Side-chain changes in a minibinder against the MGS-like domain of carbamoyl phosphate synthase

The target was the MGS-like domain of the carbamoyl phosphate synthase large chain from Fusobacterium nucleatum subsp. nucleatum.

Target sequence: IKIKDYGRVLFTIDDKNKEAALNLAKGFSDVGFSILTTEGTGIYFEEYGLKVKKVGKIDNSDYSVLDAIQNGDVDIVINTTTKGKSSEKDGFRIRRKATEYGVICFTSLDTANALLRVIESMSFRVQTL

The site comprised a helical stretch from F92 to T99, a loop from I104 to T107 and a second helical stretch from D110 to S121, with the start of the target chain nearby. The binder had 63 residues, arranged as two helices joined by a loop.

Starting binder sequence: DEEELIRKIIALLNKLIDLEQRINEGDDEDEYDEYDLKELQETLNKMLDRLARIRERERERER

A model of the two together, with the target as the first chain:
């Protein structure tokens, strides 16, 4: 993967993971990323003061998460799913599109947080005084 | 040392991304993929902890 300390990261998060995802999103924002979200995730993030850009639902919008991936508007996708029916179907389409267009797609907040820790380490390679 | 550890962490991240996608996309029949995932995550956490210790050791030497 290519490591960048700027760009656009898209969060599509199930309800039980939204709190942990918010902390991660704040971390990505702090290092310089713009935060994109699906509507439900974005409403949650905005309630806690995080600035986001919301994208539309896959099947009923002029500009969806799939369009964002396809158009190159997203550098990283973070999609959490649990094994389940409808959430898994949307997740599959998102992950497939990301792979097709060469966009990094995390399905685990822990793995995405590990990338953030690496980015933070690289941002402070020179010891702060 | 720190740069090599970072490279190793990035390589492990790539493996985790690939494995996690297989688990989410497969008709999951393979309990070993779930076990492998847990092992790789534990290894990653250990490497990140090592990175943190290296940075702390560097700070102490500069004092």
């Amino acid at each position: 993967i290519k490591i960048k300390d700027y760009g656009r990261v898209l969060f599509t998060i199930d309800d039980k993971n939204k709190e942990a995802a918010l902390n991660l999103a704040k971390g990505f924002s702090d290092v310089g990323f713009s935060i994109l979200t699906t509507e439900g995730t974005g409403i949650y993030f905005e309630e806690y003061g995080l600035k986001v850009k919301k994208v539309g639902k896959i099947d009923n919008s002029d500009y969806s998460v799939l369009d964002a991936i396809q158009n190159g508007d997203v550098d990283i996708v973070i999609n959490t799913t649990t094994k389940g029916k409808s959430s898994e179907k949307d997740g599959f389409r998102i992950r497939r599109k990301a792979t097709e267009y060469g966009v990094i797609c995390f399905t685990s907040l822990d793995t995405a947080n590990a990338l953030l820790r690496v980015i933070e380490s690289m941002s402070f390679r020179v010891q702060t005084l | 040392d720190e740069e090599e550890l970072i490279r190793k962490i990035i390589a492990l991240l790539n493996k985790l991304i690939d494995l996690e996608q297989r688990i989410n996309e497969g008709d999951d029949e393979d309990e070993y993929d779930e076990y492998d995932l847990k092992e790789l995550q534990e290894t990653l956490n250990k490497m990140l902890d090592r990175l943190a210790r290296i940075r702390e050791r560097e700070r102490e030497r500069e004092r």

All structures and effects described here were computed and may not reflect real binding. Each variant was made from the best design so far, called the parent, and compared with it. Changes always refer to binder residues, and their partners are identified as the target's.

1. The change Q21R replaced a first-helix glutamine that hydrogen-bonded to target T99. The predicted verdict was destabilizing for binding. The arginine found no lasting partner, and the binder moved, giving up its packing against target I1 and I3 while forming contacts elsewhere. A long cationic side chain may have been a poor match for a region that already carried target R95 and R96.

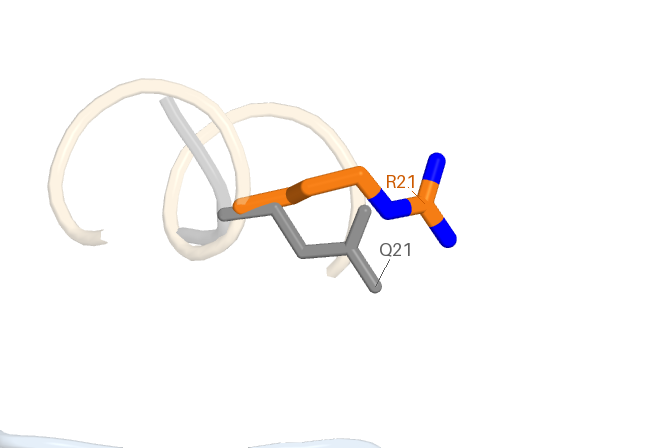
Q21R, with the old binder laid onto the new pose, the old side chain gray and the new one orange; target residues, blue in these close-ups, are too distant to appear here. Dashes in these pictures mark polar contacts in a single prediction; the text counts only contacts that most of the models share.

2. N14E, E20S and N24Y all lay in the first helix. N14 had bonded to the backbone of target I1, E20 to target T111, and N24 to target T107 while resting against target R95. This variant was predicted to be a worse binder than the parent. E14 kept the old contacts, S20 bonded to target T107 instead, and Y24 retained the packing but lost the hydrogen bond. The small amide at 24 may have suited this polar spot better than a ring, although its contribution was not isolated.

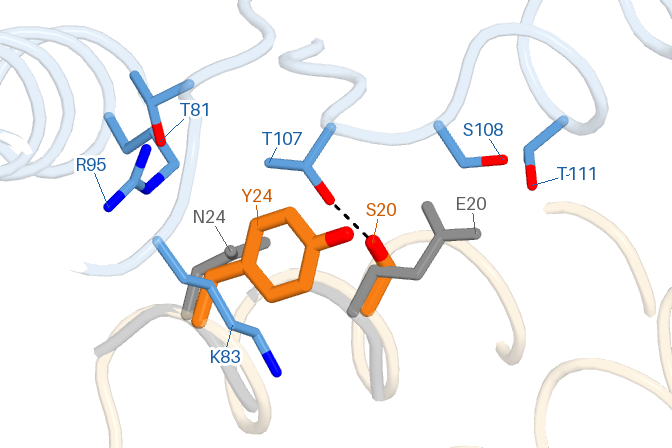
N24Y and E20S with target T81, K83, R95, T107, S108 and T111.

3. N14L, L48D and D49W altered both helices. N14 had engaged target I1, L48 had lain against target A114 and R117, and D49 had grazed that arginine. The model pointed to a far worse binder. No reliable pose emerged, so new contacts could not be assigned. Placing a carboxylate where leucine had covered nonpolar surface was a plausible cause, since burying a charge costs hydration.

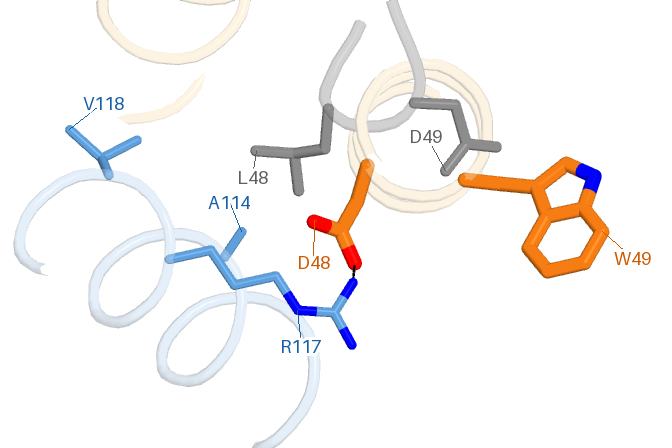
L48D and D49W with target A114, R117 and V118.

4. I10V shortened a first-helix residue that rested against target I3. It came with Q41S and D49T in the second helix, where Q41 had brushed target S108 and T111, and D49 target R117. The expected effect on binding was negative. S41 and T49 bonded to target T111 and R117, respectively, but V10 lost contact. The binder also moved, separating L48 from target A114 and Q21 from target T99. The new hydrogen bonds apparently did not repay these losses.

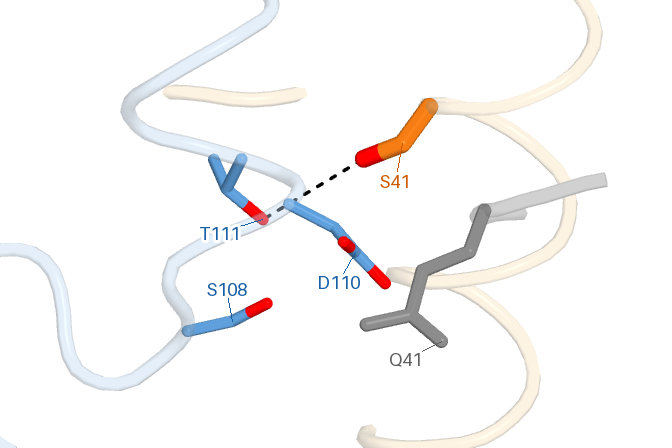
Q41S with target S108, D110 and T111.

5. E20Q exchanged the first-helix carboxylate that bonded to target T111 for an amide of similar size. The change was predicted to stabilize binding, and it was carried forward. In an altered pose, Q20 lay along target I104, C105 and F106 and bonded to target T107. Binder I9 and L13 reached target V118 and I17 met target I104, while the bond from Q21 to target T99 was lost. Glutamine is easier to bury than glutamate and can donate as well as accept hydrogen bonds, which probably suited this largely nonpolar loop.

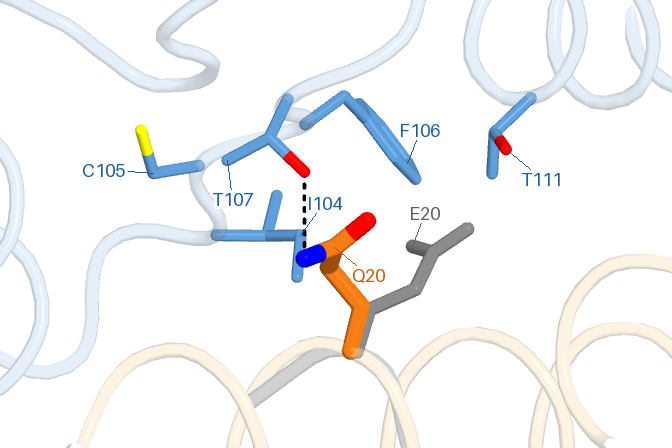
E20Q, with the old binder laid onto the new pose, beside target I104, C105, F106, T107 and T111.

6. The next variant combined I9M, I17V and N45H. The first-helix isoleucines had contacted target V118 and I104, respectively, and N45 in the second helix had bonded to target R117. In the model it bound less well than the parent. M9 only skimmed target S121, whereas V17 touched target I104 and F106. H45 kept the arginine bond and also reached target D110, N113 and A114. Losing the fit of I9 against target V118 may have outweighed these additions.

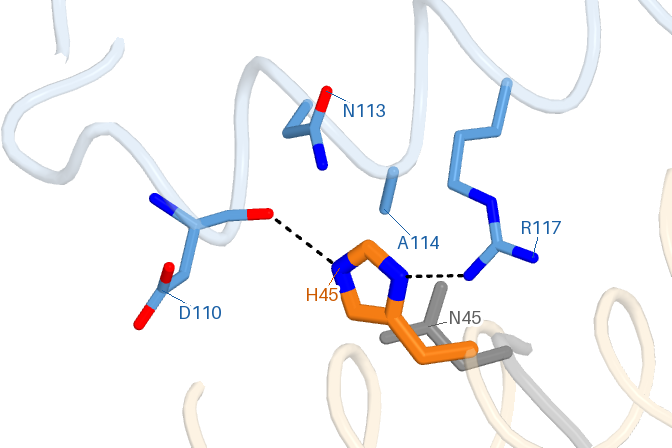
N45H with target D110, N113, A114 and R117.

7. N45Y and L48Q changed neighboring turns of the second helix, where N45 bonded to target R117 and L48 covered target R117 and V118. The computed result was probably a worse binder. Y45 spread across target D110, A114 and R117 and bonded to target N113, while Q48 bonded to the backbone of target A114. However, binder positions 9, 44 and 48 all lost target V118. As in the preceding variant, polar gains seemed a poor exchange for packing around this valine.

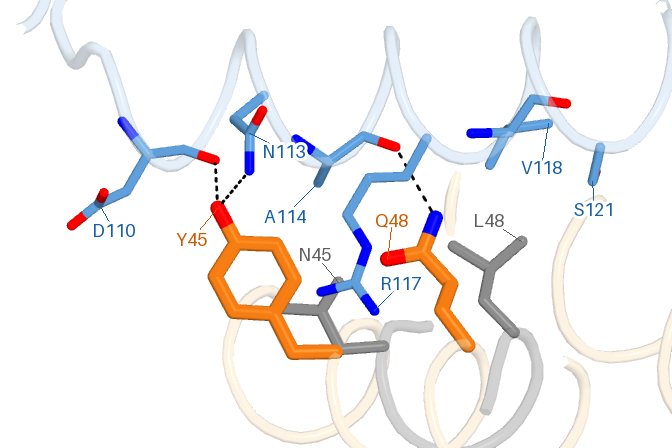
N45Y and L48Q with target D110, N113, A114, R117, V118 and S121.

8. I10V was paired with L48W. In this parent, I10 touched target M122, and L48 lay against target R117 and V118. The predicted effect on binding was strongly negative, and the complex could not be modelled with confidence. The indole may have been too bulky for the leucine's place, though I10V had also appeared in an unfavorable variant and could have contributed.

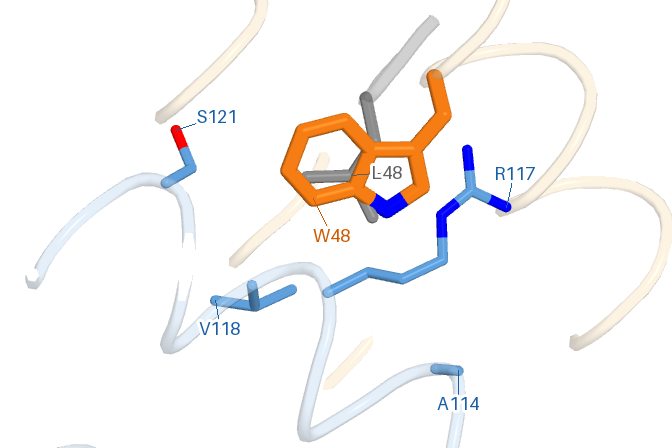
L48W with target A114, R117, V118 and S121.

9. L13A and Q41V each introduced a smaller side chain. L13 had contacted target L115 and V118, while Q41 had rested against target D110 and bonded to target T111. The computed verdict was stabilizing for binding, and both changes passed into the parent. A13 still touched target V118, V41 fitted against target D110 and T111 without hydrogen bonds, and binder L44 gained target A114. Compact side chains may have let the helices seat more snugly, but neither change was tested alone.

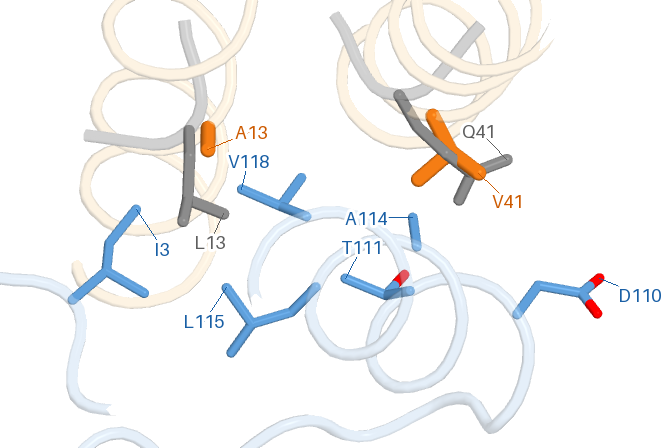
Q41V and L13A with target I3, D110, T111, A114, L115 and V118.

10. L37Q replaced a second-helix leucine that made only glancing contact with target T111. The variant was expected to bind about as well as the parent and was not retained. Q37 remained at the margin, near target S108 and T111, and binder Q20 gained bonds to the target loop's backbone. Position 37 was probably too peripheral for its polarity to matter.

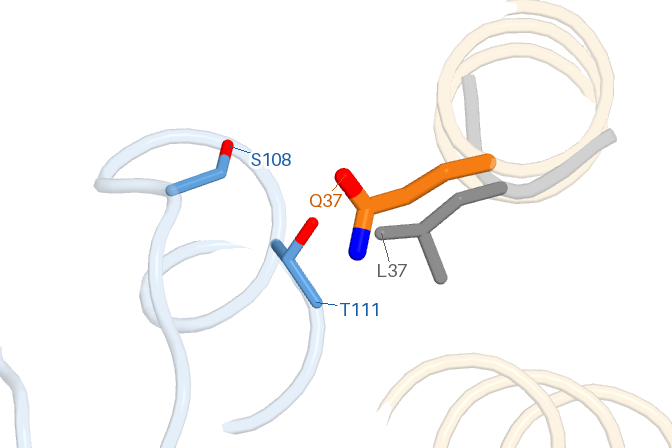
L37Q with target S108 and T111.

11. D27G removed the side chain of a binder loop residue that formed a salt bridge with target R96. By prediction, this was probably a neutral change, and the parent was kept. G27 had no persistent partner, and binder I17 lost target I1. The bridge seemed to be worth little, as is common where water competes for both charges.

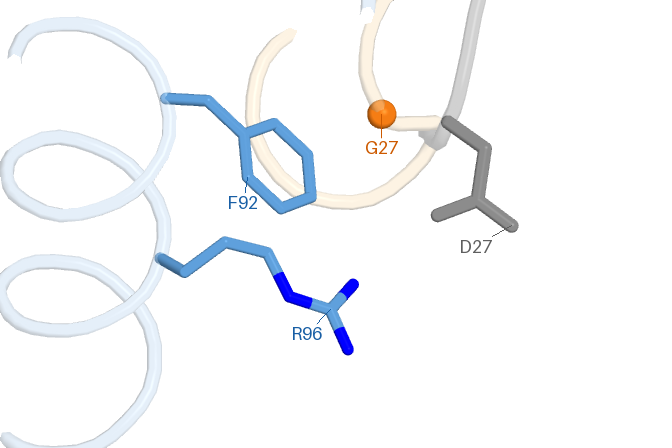
D27G with target F92 and R96.

12. L16A was combined with D27G, trimming a first-helix leucine that lay against target T111 as well as the partner of target R96. The expected effect on binding was neutral, and neither change was kept. Both new residues lacked regular target contacts, while binder I10 and N14 picked up target I1 and K2, respectively. Either the leucine contributed little or these gains compensated for it.

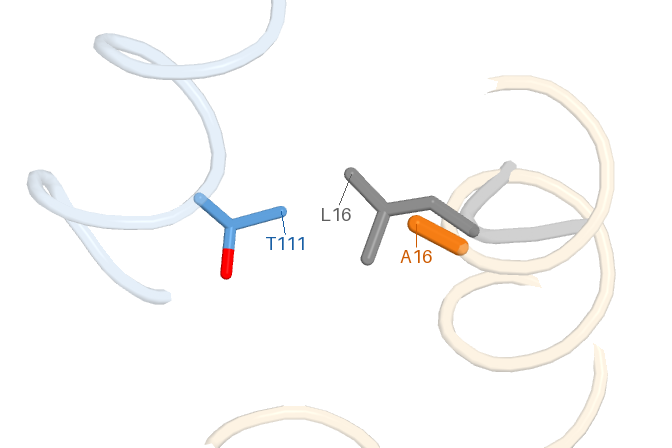
L16A with target T111.

13. I10L, again with D27G, rearranged the branching of the residue that touched target M122 and removed the bridge to target R96. The predicted verdict was neutral for binding, leaving the parent unchanged. L10 lay loosely near target I3, V118 and M122, and binder D18 formed a salt bridge with target K2. Position 10 apparently tolerated another aliphatic side chain of the same size.

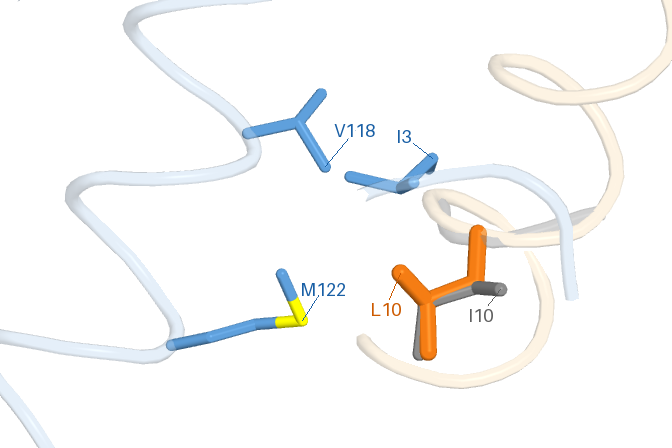
I10L with target I3, V118 and M122.

14. D18R in the first helix, E29I in the loop and E62A near the binder's end replaced acidic residues that had no regular target contact. The variant was predicted to be a better binder than the parent, and all three changes were carried forward. R18 and A62 stayed clear of the target, but I29 settled against target R95 and T107. Binder Q20 gained bonds to the backbone of target C105 and T107, and the backbone of N24 bonded to target T99. Isoleucine against the aliphatic stem of an arginine offered the most direct explanation, although altered charge or helix stability could also have helped.

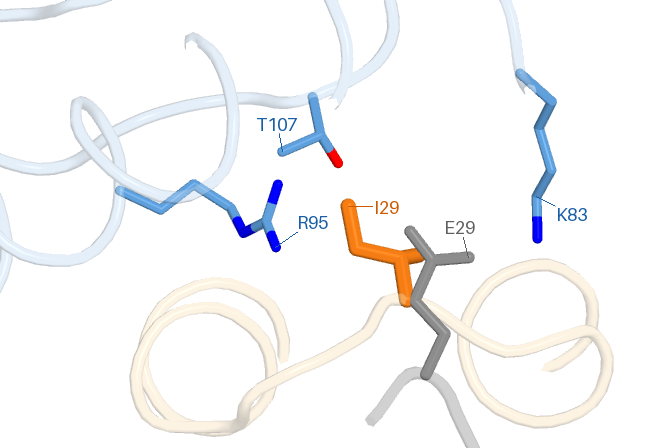
E29I with target K83, R95 and T107.

15. Y32D and D36E changed residues early in the second helix, neither of which engaged the target. The model indicated a probably neutral change, and the parent was retained. The replacements were equally detached, which was consistent with their small influence.

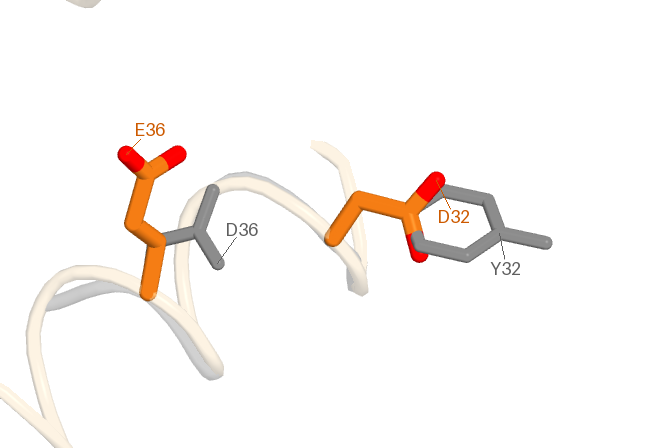
Y32D and D36E, with no target residue near enough to be shown.

16. L12W in the first helix came with D33L and E58K in the second, all at positions without sustained target contact. The computed effect on binding was neutral, and none was adopted. The new side chains also stayed off the target, while packing elsewhere was both gained and lost. Added bulk and reversed charge appeared to matter little outside the interface.

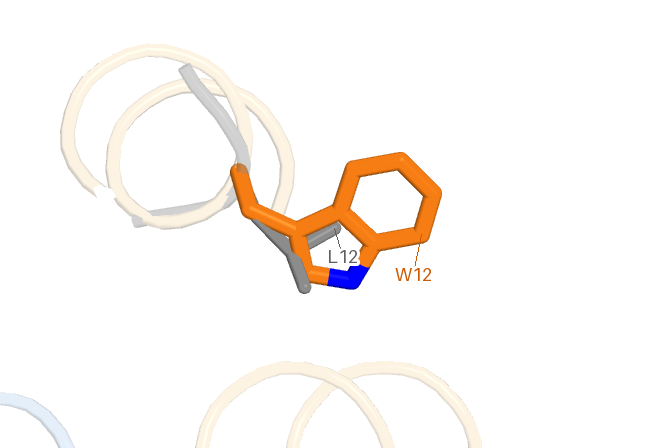
L12W, with no target residue within drawing range.

17. A13K, E25A and R55V were made together. A13 had touched target V118, E25 had brushed target T99, and R55, late in the second helix, had bonded to the backbone of target S121. The variant was predicted to be strongly destabilizing for binding, with no dependable pose. A long, charged lysine in the nonpolar space at 13 was a likely cause, but losing the bond from R55 could have added to it.

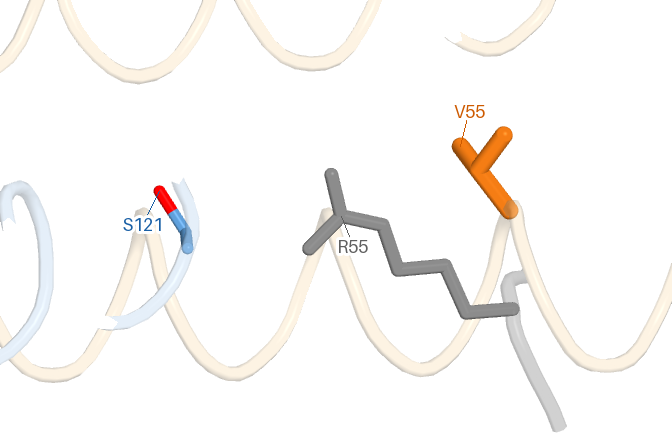
R55V, with the variant laid onto the earlier design's pose, beside target S121.

18. D27G was made alone in the current parent, where D27 bridged to target R96 and bonded through its backbone to target R95. In the model the variant was as good a binder as the parent, which was kept. Glycine preserved the backbone bond, although Q20 and N24 lost bonds to target C105 and T99, respectively. The acidic side chain again seemed dispensable.

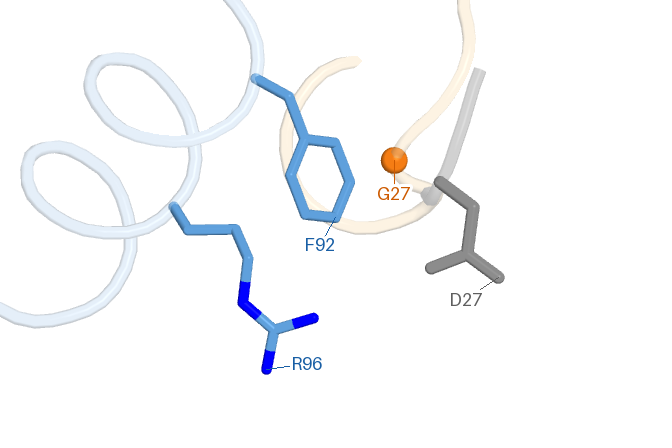
D27G in the later parent, with target F92 and R96.

19. E25R, V41I and L51E involved both helices. E25 and L51 had lightly touched target T99 and S121, respectively, and V41 had fitted against target D110 and T111. The prediction was for a much worse binder. R25 lay against target T99, I41 kept the valine's partners, and E51 bonded to target S121. Meanwhile, N24 lost target T99, I29 lost target R95, and R55 lost its bond to target S121. Crowding at 41 or poorly placed charges may have disturbed the fit, but the contacts did not fully explain so large an effect.

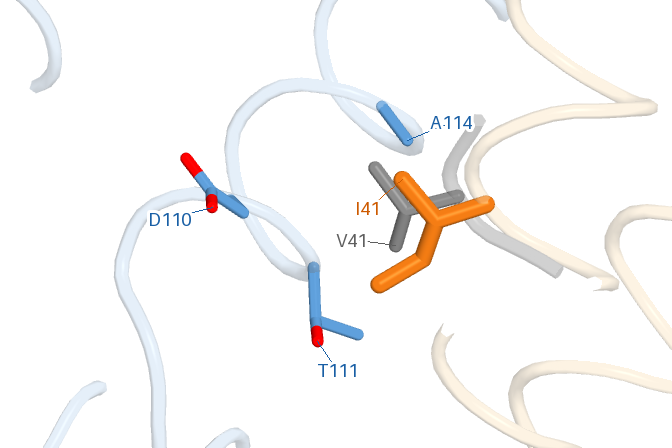
V41I with target D110, T111 and A114.

The best design overall was variant 14, carrying L13A, D18R, E20Q, E29I, Q41V and E62A. It was predicted to bind far better than the starting design, and its interface was modelled with confidence.

Final binder sequence: DEEELIRKIIALANKLIRLQQRINEGDDIDEYDEYDLKELVETLNKMLDRLARIRERERERAR

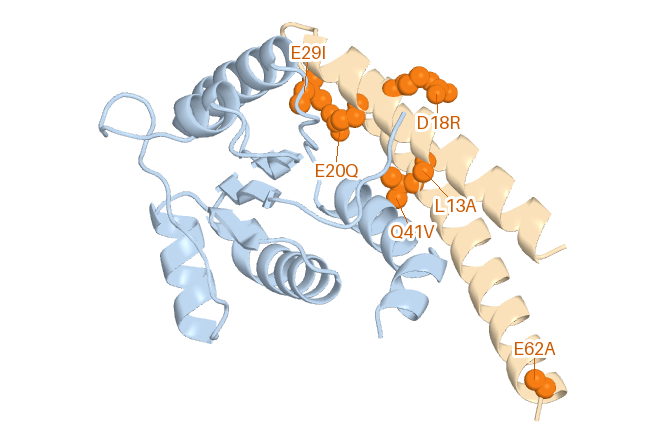
The final complex, with the target pale blue, the binder pale orange and the side chains that differ from the start as orange spheres.

The predictions favored a neutral amide at binder position 20, lying along target I104 to F106 and hydrogen-bonding to the loop. This was the only gain traced to a single change, and I17, Q21 and N24 flanked it. They also favored aliphatic cover for target A114 and V118, supplied by I9, a small A13, L44 and L48. Compact valine at 41 against target D110 and T111, and isoleucine at 29 against target R95 and T107, belonged to favored combinations. At the polar rim, N45 and D49 engaged target R117 and R55 bonded to target S121, whereas the salt bridge from D27 was expendable.

The predictions disfavored arginine at 21. With less certainty, because the changes came in groups, they argued against lysine at 13, valine at 10, aromatic rings at 24 or 45, and charged, polar or bulky replacements for L48. Above all, they disfavored gaining hydrogen bonds at the expense of close packing around target V118.